# Fitting a nanobody to the helix and arginines of a VRR-NUC domain

A protein surface that mixes charged side chains with small hydrophobic patches poses an awkward chemical problem. A binder has to cover the greasy parts while compensating each polar group for the water it displaces. The site in this run, on a VRR-NUC domain-containing protein from Acetobacteraceae, was such a surface: a helix, a short strand and adjoining loops, studded with arginines.

The target sequence: MMMRRHRPIQQRESALHTHIWEALQTLLPSDCLAWSVENNNLGPIRGKSHVARGCIAGVPDLHILYRGRLLLIELKIPTGRLTPKQQEFLANARHCGAPTAVCRSLEDVVAFLKEQGVRLKGAL

The starting binder, a nanobody: EVQLVESGGGVVQPGGSLRLSCVASRILSDDYVMAWYRQTPGNQRDWLATIIGSGRTYYADSVKGRFTVSRDNAKNTVYLQMNSLRPEDTALYYCRDEVNNYWGQGTLVTVSS

In silico complex, binder last:
């Protein structure tokens, strides 16, 4: 008997996010400060209040502060597409000098961090 | 396989113009973020310009007003029009698909008298 499940894109991206976050807890050196940003809990009323206080749509899922540089990582499952707001944020971030990446796996995240000069713990 | 192919580089005098092309081997979708970078020996790649799915464009201050990024979706091509070129614009120019993290092979631009 074969059972199949279809997970919504949001659940699969949440699982990817959790996996990568857990890995980063062991991989990041002490000169990296990382945190996550949640943008998907906004209703119409809360969305208006958040915008009034400066919350911005399209902000990437992971932020890493490394030696004064803000590294921005948007996480997507392999089939995930960027929204127009995510596209705009990435372009604006590049204009402001912040490195950005769209990552679909831990390997993508590791490659981006190495490209930025981060010395990760362990061999990857 | 390389998914992006740059062309249009060459030797030009200061004040001259060049148009670079970046041909993608797949159809560009409306969720793309395509960018141009340049690199000199021993240095990191410098971001220059971005075009996103809506057609909106963004530029580094060092090239704003001189460089224009544009696209032709029918040809799967992104362009970089470079005007008023200066010796410090001499570099290897790359296009990048920011969504899929693909780099082209680069095309060399030399600005010298």
């Amino acid at each position: 008997m074969m059972m199949r499940r279809h997970r919504p894109i949001q659940q699969r991206e949440s699982a990817l996010h959790t996996h990568i976050w857990e890995a980063l807890q062991t991989l990041l050196p002490s000169d990296c400060l990382a945190w996550s940003v949640e943008n998907n809990n906004l209703g119409p009323i809360r969305g208006k209040s958040h915008v009034a206080r400066g919350c911005i749509a399209g902000v990437p899922d992971l932020h890493i502060l490394y030696r004064g540089r803000l590294l921005l990582i948007e996480l997507k499952i392999p089939t995930g597409r960027l929204t127009p707001k995510q596209q705009e944020f990435l372009a604006n971030a590049r204009h402001c000098g912040a490195p950005t990446a769209v990552c679909r796996s831990l390997e993508d995240v590791v490659a981006f961090l190495k490209e930025q000069g981060v010395r990760l713990k362990g061999a990857l | 396989e390389v998914q992006l192919v740059e062309s249009g580089g060459g030797v030009v005098q200061p004040g001259g113009s060049l148009r670079l092309s970046c041909v993608a081997s797949r159809i560009l979708s409306d969720d793309y973020v395509m960018a141009w970078y340049r690199q000199t020996p021993g240095n990191q790649r410098d971001w220059l310009a971005t075009i996103i799915g809506s057609g909106r464009t963004y530029y580094a201050d060092s090239v704003k007003g001189r460089f224009t990024v544009s696209r032709d979706n029918a040809k799967n091509t992104v362009y970089l029009q470079m005007n008023s070129l200066r010796p410090e614009d001499t570099a290897l120019y790359y296009c990048r698909d920011e969504v899929n993290n693909y780099w082209g092979q680069g095309t060399l631009v030399t600005v010298s008298s």

Numbering runs sequentially along each chain and follows no antibody scheme. All structures here were modelled, and every verdict on binding is a prediction drawn from those models, with nothing measured.

In the starting model, the binder's CDR1 met target loop residues R81 and L82, while CDR2 lay along the helix from Q87 to H95. Framework residues Y37 and W47 rested against the helix's R94, and CDR3 reached R94, L82 and the strand at V102. Each variant was built on the best design so far, called the reference, and its substitutions were kept only if it was predicted to bind better. The starting design was the first reference.

## The R81 loop and the face of the helix

D30→Q, in CDR1, gave a binder predicted to be about equivalent to the reference. The aspartate had formed a salt bridge with the target's R81, whereas glutamine only brushed R81 and Q87. That bridge seemed dispensable, perhaps because the binder's neighbouring D31 also paired with R81.

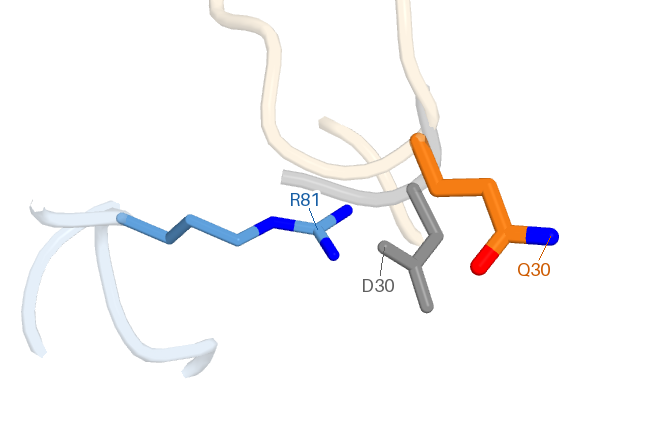
D30→Q beside target R81, with the old side chain in gray, the new one in orange and target residues in blue, as in all the close-ups. Here and below, any dashes link polar atoms that lie close in one sampled model; a bond that most other predictions lack is treated as absent in the text.

The predicted outcome of G53→S in CDR2 together with V99→L in CDR3 was a large loss. G53 had hydrogen-bonded through its backbone to the target's Q87, and V99 had packed against L82, but the variant could not be placed reliably. Both substitutions added bulk at close contacts, so either could have caused crowding.

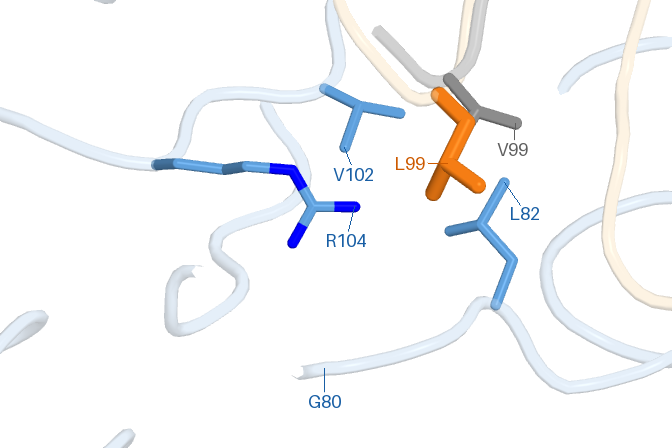
V99→L with target G80, L82, V102 and R104.

A variant carrying Y32→Q in CDR1 and Y58→R in CDR2 was predicted to bind worse than the reference. Position 32 only grazed the target's Q87, before and after. Y58 had lain against A91 and N92; arginine hydrogen-bonded to N92 and leaned on N92 and H95, leaving A91. Elsewhere, the binder's R56 gained a salt bridge to E88 and Y37 stopped packing on R94. Lost hydrophobic cover may have mattered, though the two substitutions were not separated.

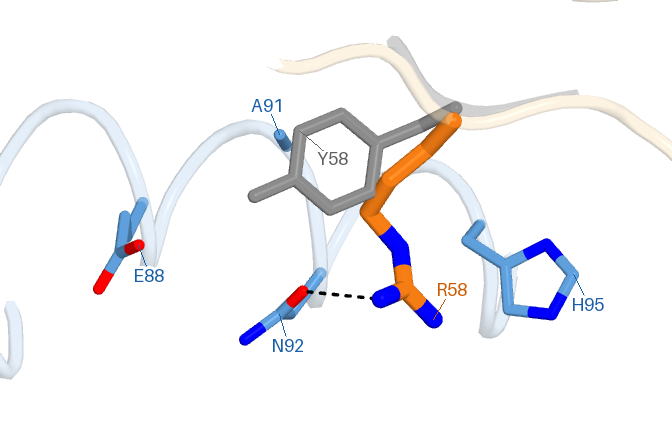
Y58→R with target E88, A91, N92 and H95.

## Around R94

The binder with V33→I in CDR1 and E98→D in CDR3 roughly matched the reference in the prediction. Isoleucine extended valine's contact with the target's Q87 to L82 and L90, and aspartate kept the salt bridge to R94 while packing against it. However, the binder's Y37 no longer packed on R94, nor T50 on A91, so gains and losses may have cancelled.

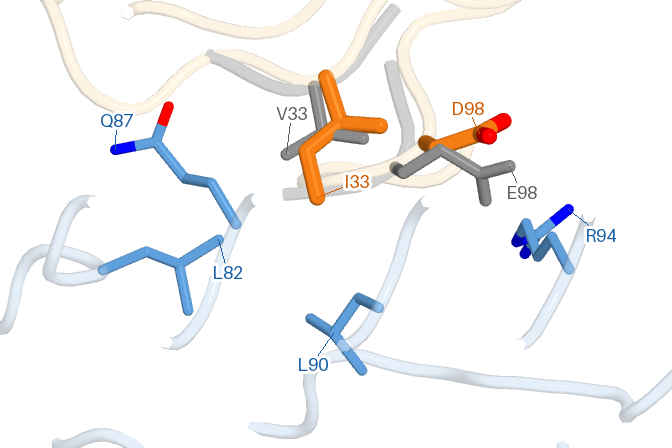
V33→I and E98→D with target L82, Q87, L90 and R94.

E98→R was modelled as a far poorer binder than the reference. The glutamate's salt bridge with the target's R94 gave way to a complex with no dependable geometry. Charge reversal is the natural explanation, since it put a second binder arginine, alongside R96, near a positive target residue.

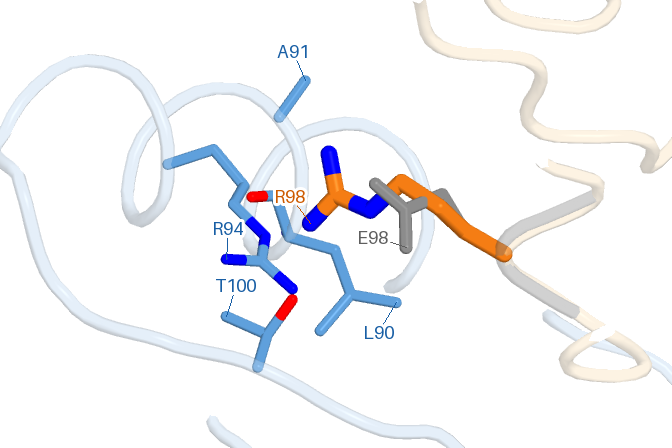
E98→R, laid onto the earlier design's pose, with target L90, A91, R94 and T100.

## The rim of the interface

S54→T, in CDR2, left predicted binding about where it was. Serine had skimmed the target's Q87, and threonine, with its extra methyl group, settled against P84. This small peripheral contact apparently added little.

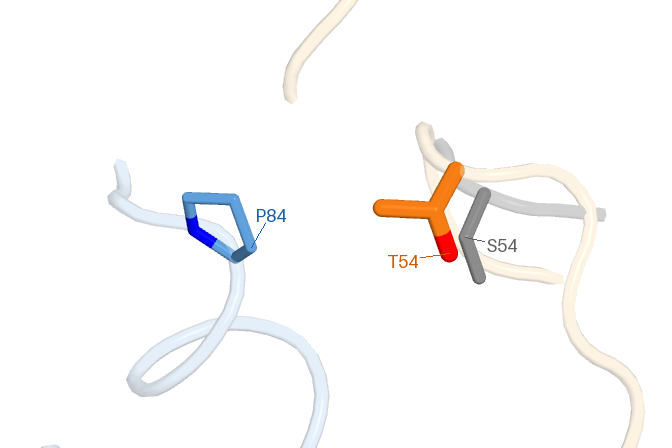
S54→T beside target P84.

For N101→V, in CDR3, the computed result was a loss. Asparagine had hydrogen-bonded to the backbone of the target's V102, something a valine side chain cannot do, and valine found no lasting contact of its own. The salt bridge between binder R56 and target E88 appeared again, evidently without making up the difference.

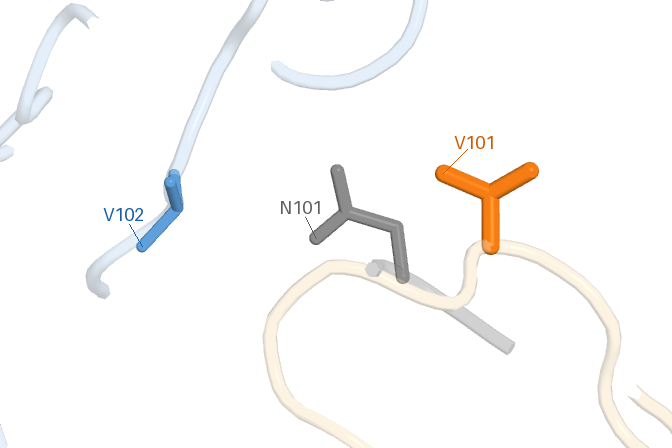
N101→V beside target V102.

Y58→Q, made alone, was expected to bind worse than the reference. Glutamine hydrogen-bonded to the target's N92 but gave up tyrosine's packing on A91 and N92, and R56 once more paired with E88. Like the earlier arginine, it lacked a broad ring to lay over A91, which suggests that covering this patch was worth more than a hydrogen bond.

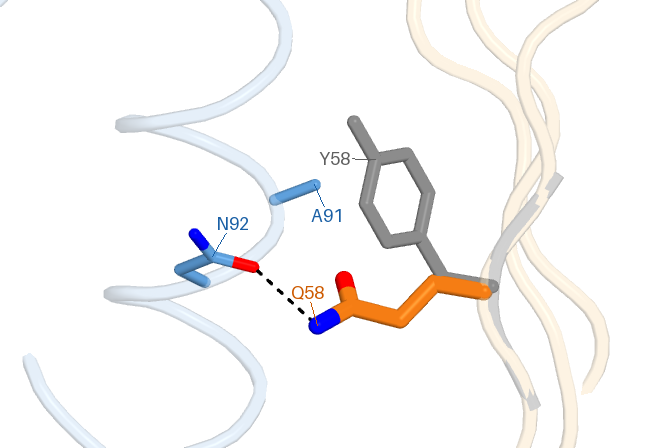
Y58→Q with target A91 and N92, the old binder laid onto the new pose.

## Charged positions in CDR3 and CDR1

The binder with R96→S, in CDR3, underperformed the reference in the prediction. R96 had sat close to the target's R94, like charge beside like charge, so removing it might have seemed helpful. Yet the serine variant had no well-defined binding mode, and the contacts do not explain why. Simply deleting the positive charge was not enough.

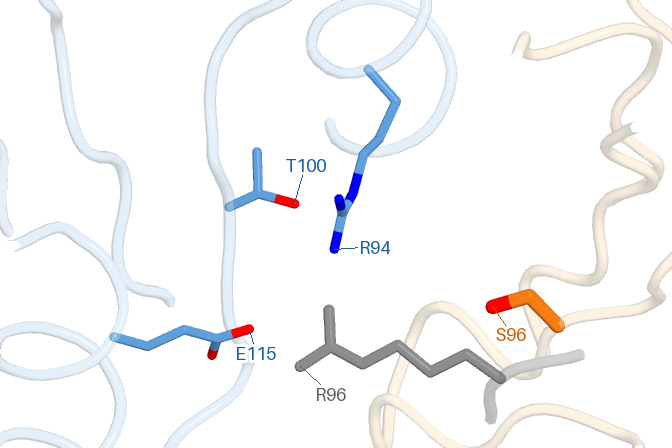
R96→S with target R94, T100 and E115.

D31→I with Y32→F, both in CDR1, was predicted to make a much poorer binder. D31 had packed on the target's R81 and L82, formed a salt bridge with R81 and hydrogen-bonded to the L82 backbone, while Y32 had hardly reached Q87. The variant's placement was uncertain. Losing the aspartate's polar interactions is the more plausible cause, though it was not tested alone.

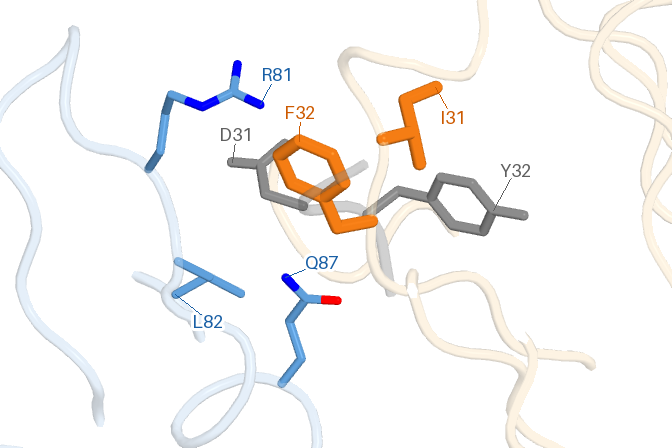
D31→I and Y32→F with target R81, L82 and Q87.

Together, D31→N and E98→M made the nanobody a poorer predicted binder than the reference. Asparagine still packed on the target's R81 and bonded to the L82 backbone, but lacked the salt bridge. Methionine abandoned R94 and only skirted T100 and V102. The binder's Y37 also lost its hold on R94, and T50 its contact with A91. Neutralizing both acids probably cost the design, in unknown shares.

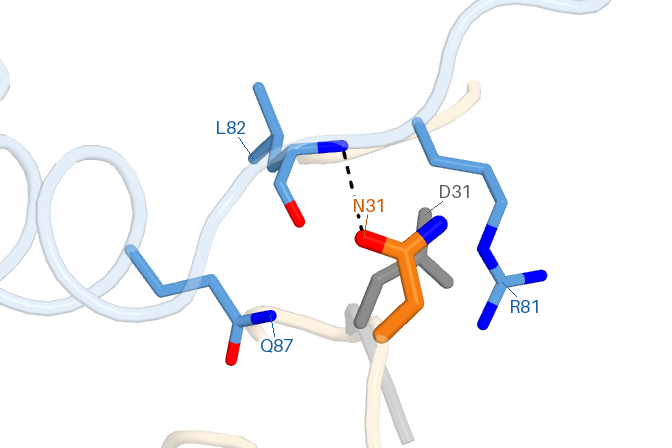
D31→N with target R81, L82 and Q87.

Combining D31→K with I52→V in CDR2 brought a large predicted loss, and no trustworthy arrangement of the complex emerged. Lysine put a positive charge where aspartate had paired with the target's R81, and valine shortened a side chain that had packed on Q87 and E88. Repulsion, looser packing or both could have been responsible.

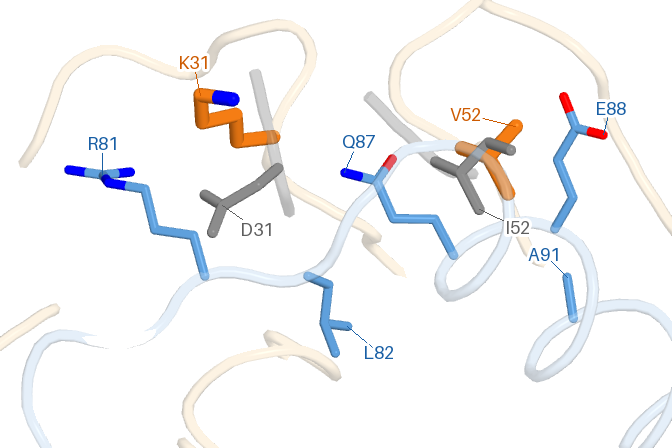
D31→K and I52→V with target R81, L82, Q87, E88 and A91.

The variant with the CDR3 pair R96→Y and E98→L was expected to bind worse than the reference. The pair removed both the like charge near the target's R94 and the salt bridge to it, and the modelling did not settle on a convincing complex. Two largely hydrophobic side chains presumably offered that arginine too little in return.

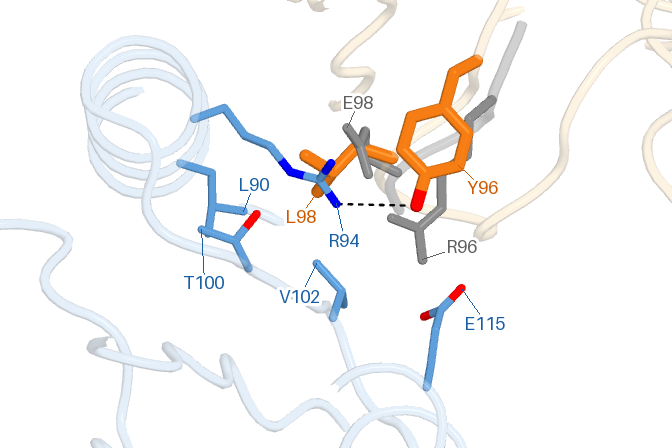
R96→Y and E98→L with target L90, R94, T100, V102 and E115.

## CDR3 between the helix and the strand

The binder with V99→T was predicted to outbind the reference. Threonine has nearly the shape of valine, with a hydroxyl replacing one methyl. It kept the packing on the target's L82 and gained a hydrogen bond from its backbone to R104. The more polar residue may have suited this boundary between a leucine and an arginine without adding bulk. This variant became the reference.

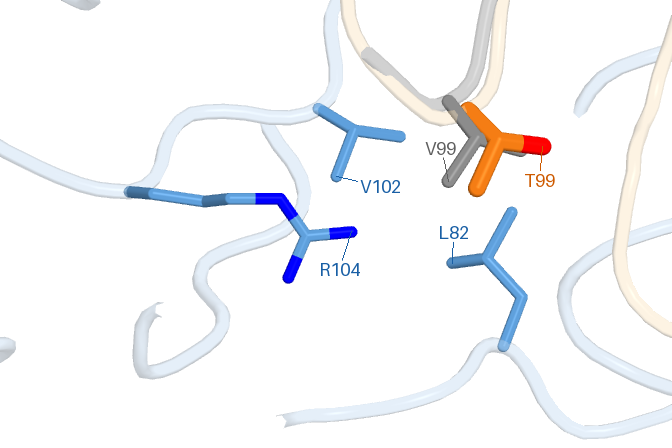
V99→T with target L82, V102 and R104.

R96→E, added next, was modelled as a better binder than that new reference. The like-charge encounter with the target's R94 became a salt bridge, which neither serine nor tyrosine could have supplied. The binder's E98 also gained hydrogen bonds to T100 and the A101 backbone, and packed on V102.

Some hydrogen bonds disappeared: binder D30 to Q87, D61 to H95, and N101 to the V102 backbone. The new charge pairing and the closer approach to the strand apparently outweighed them. The reference now carried T99 and E96.

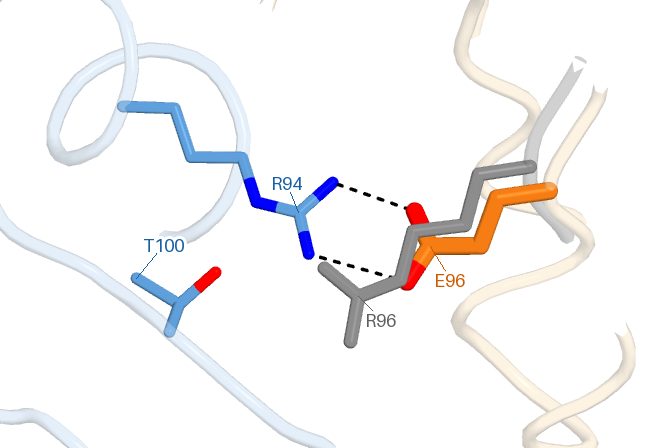
R96→E with target R94 and T100.

## The flanks of CDR1 and CDR2

Y32→R with Y59→R in CDR2 made a better predicted binder than the reference. R32, like the tyrosine before it, just grazed the target's Q87. R59 only brushed H95, to which Y59 had hydrogen-bonded through its backbone. The binder's D30 regained its backbone bond to Q87, while E98 lost its bond to A101. These contacts do not explain the gain, and neither arginine can be credited alone. Both were carried into the reference.

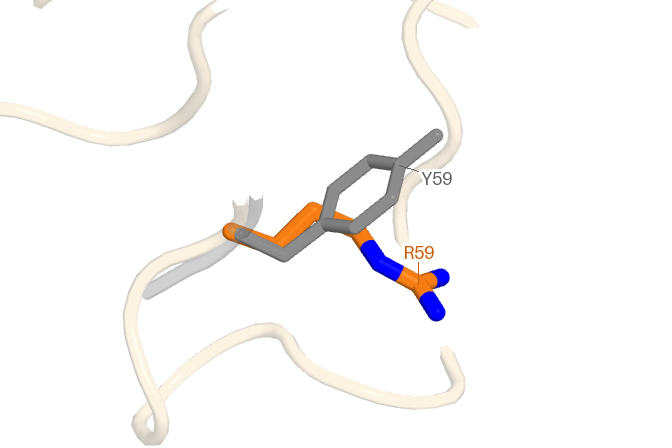
Y59→R, with no target residue close enough to be drawn.

The computed effect of I52→P was a large loss. Isoleucine had packed against the target's Q87 and E88, whereas the proline variant could not be positioned with confidence. Proline shortens the side chain and constrains the backbone, so it may have disturbed both that packing and the adjacent G53 bond to Q87.

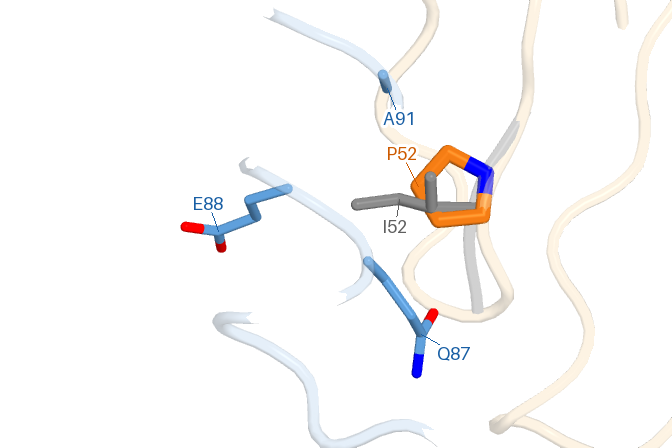
I52→P, laid onto the earlier design's pose, with target Q87, E88 and A91.

S29→G, in CDR1, was predicted to bind about as well as the reference. Serine had only a glancing contact with the target's R81, and glycine had no consistent one. The binder's D31 lost its hydrogen bond to the L82 backbone, with little apparent cost. The reference stayed as it was.

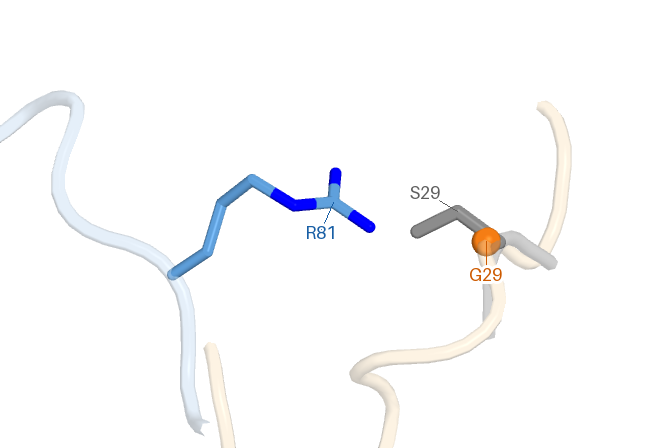
S29→G beside target R81.

## What this surface wants

The best design overall carried Y32→R, Y59→R, R96→E and V99→T. It was predicted to bind far better than the starting nanobody, and its interface was modelled with confidence.

Its sequence: EVQLVESGGGVVQPGGSLRLSCVASRILSDDRVMAWYRQTPGNQRDWLATIIGSGRTYRADSVKGRFTVSRDNAKNTVYLQMNSLRPEDTALYYCEDETNNYWGQGTLVTVSS

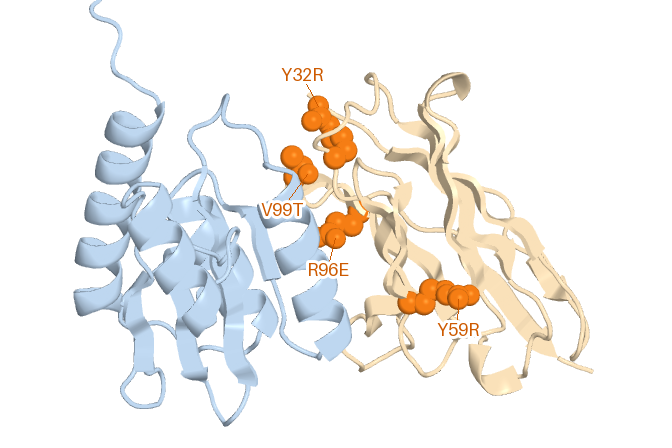
The whole final complex, with the target in pale blue, the binder in pale orange and the side chains that differ from the start as orange spheres.

The predictions favored acids facing the target's R94: glutamate at binder position 96 and an acid at 98, with Y37 and W47 packed alongside. They also favored keeping D31 against R81 and L82, although that position was only ever changed together with another. Along the helix, the preferred arrangement retained I52 and G53 at Q87 and the ring of Y58 over A91 and N92. At 99, compact, polar threonine suited the space by L82 and R104.

Binder positions 29, 30 and 54 tolerated the modest changes tried, and the outlying arginines at 32 and 59 helped as a pair for unclear reasons. The models argued against positive or hydrophobic replacements for the acids at 31 and 98, proline at 52, valine at 101, and trading the ring at 58 for a flexible polar side chain.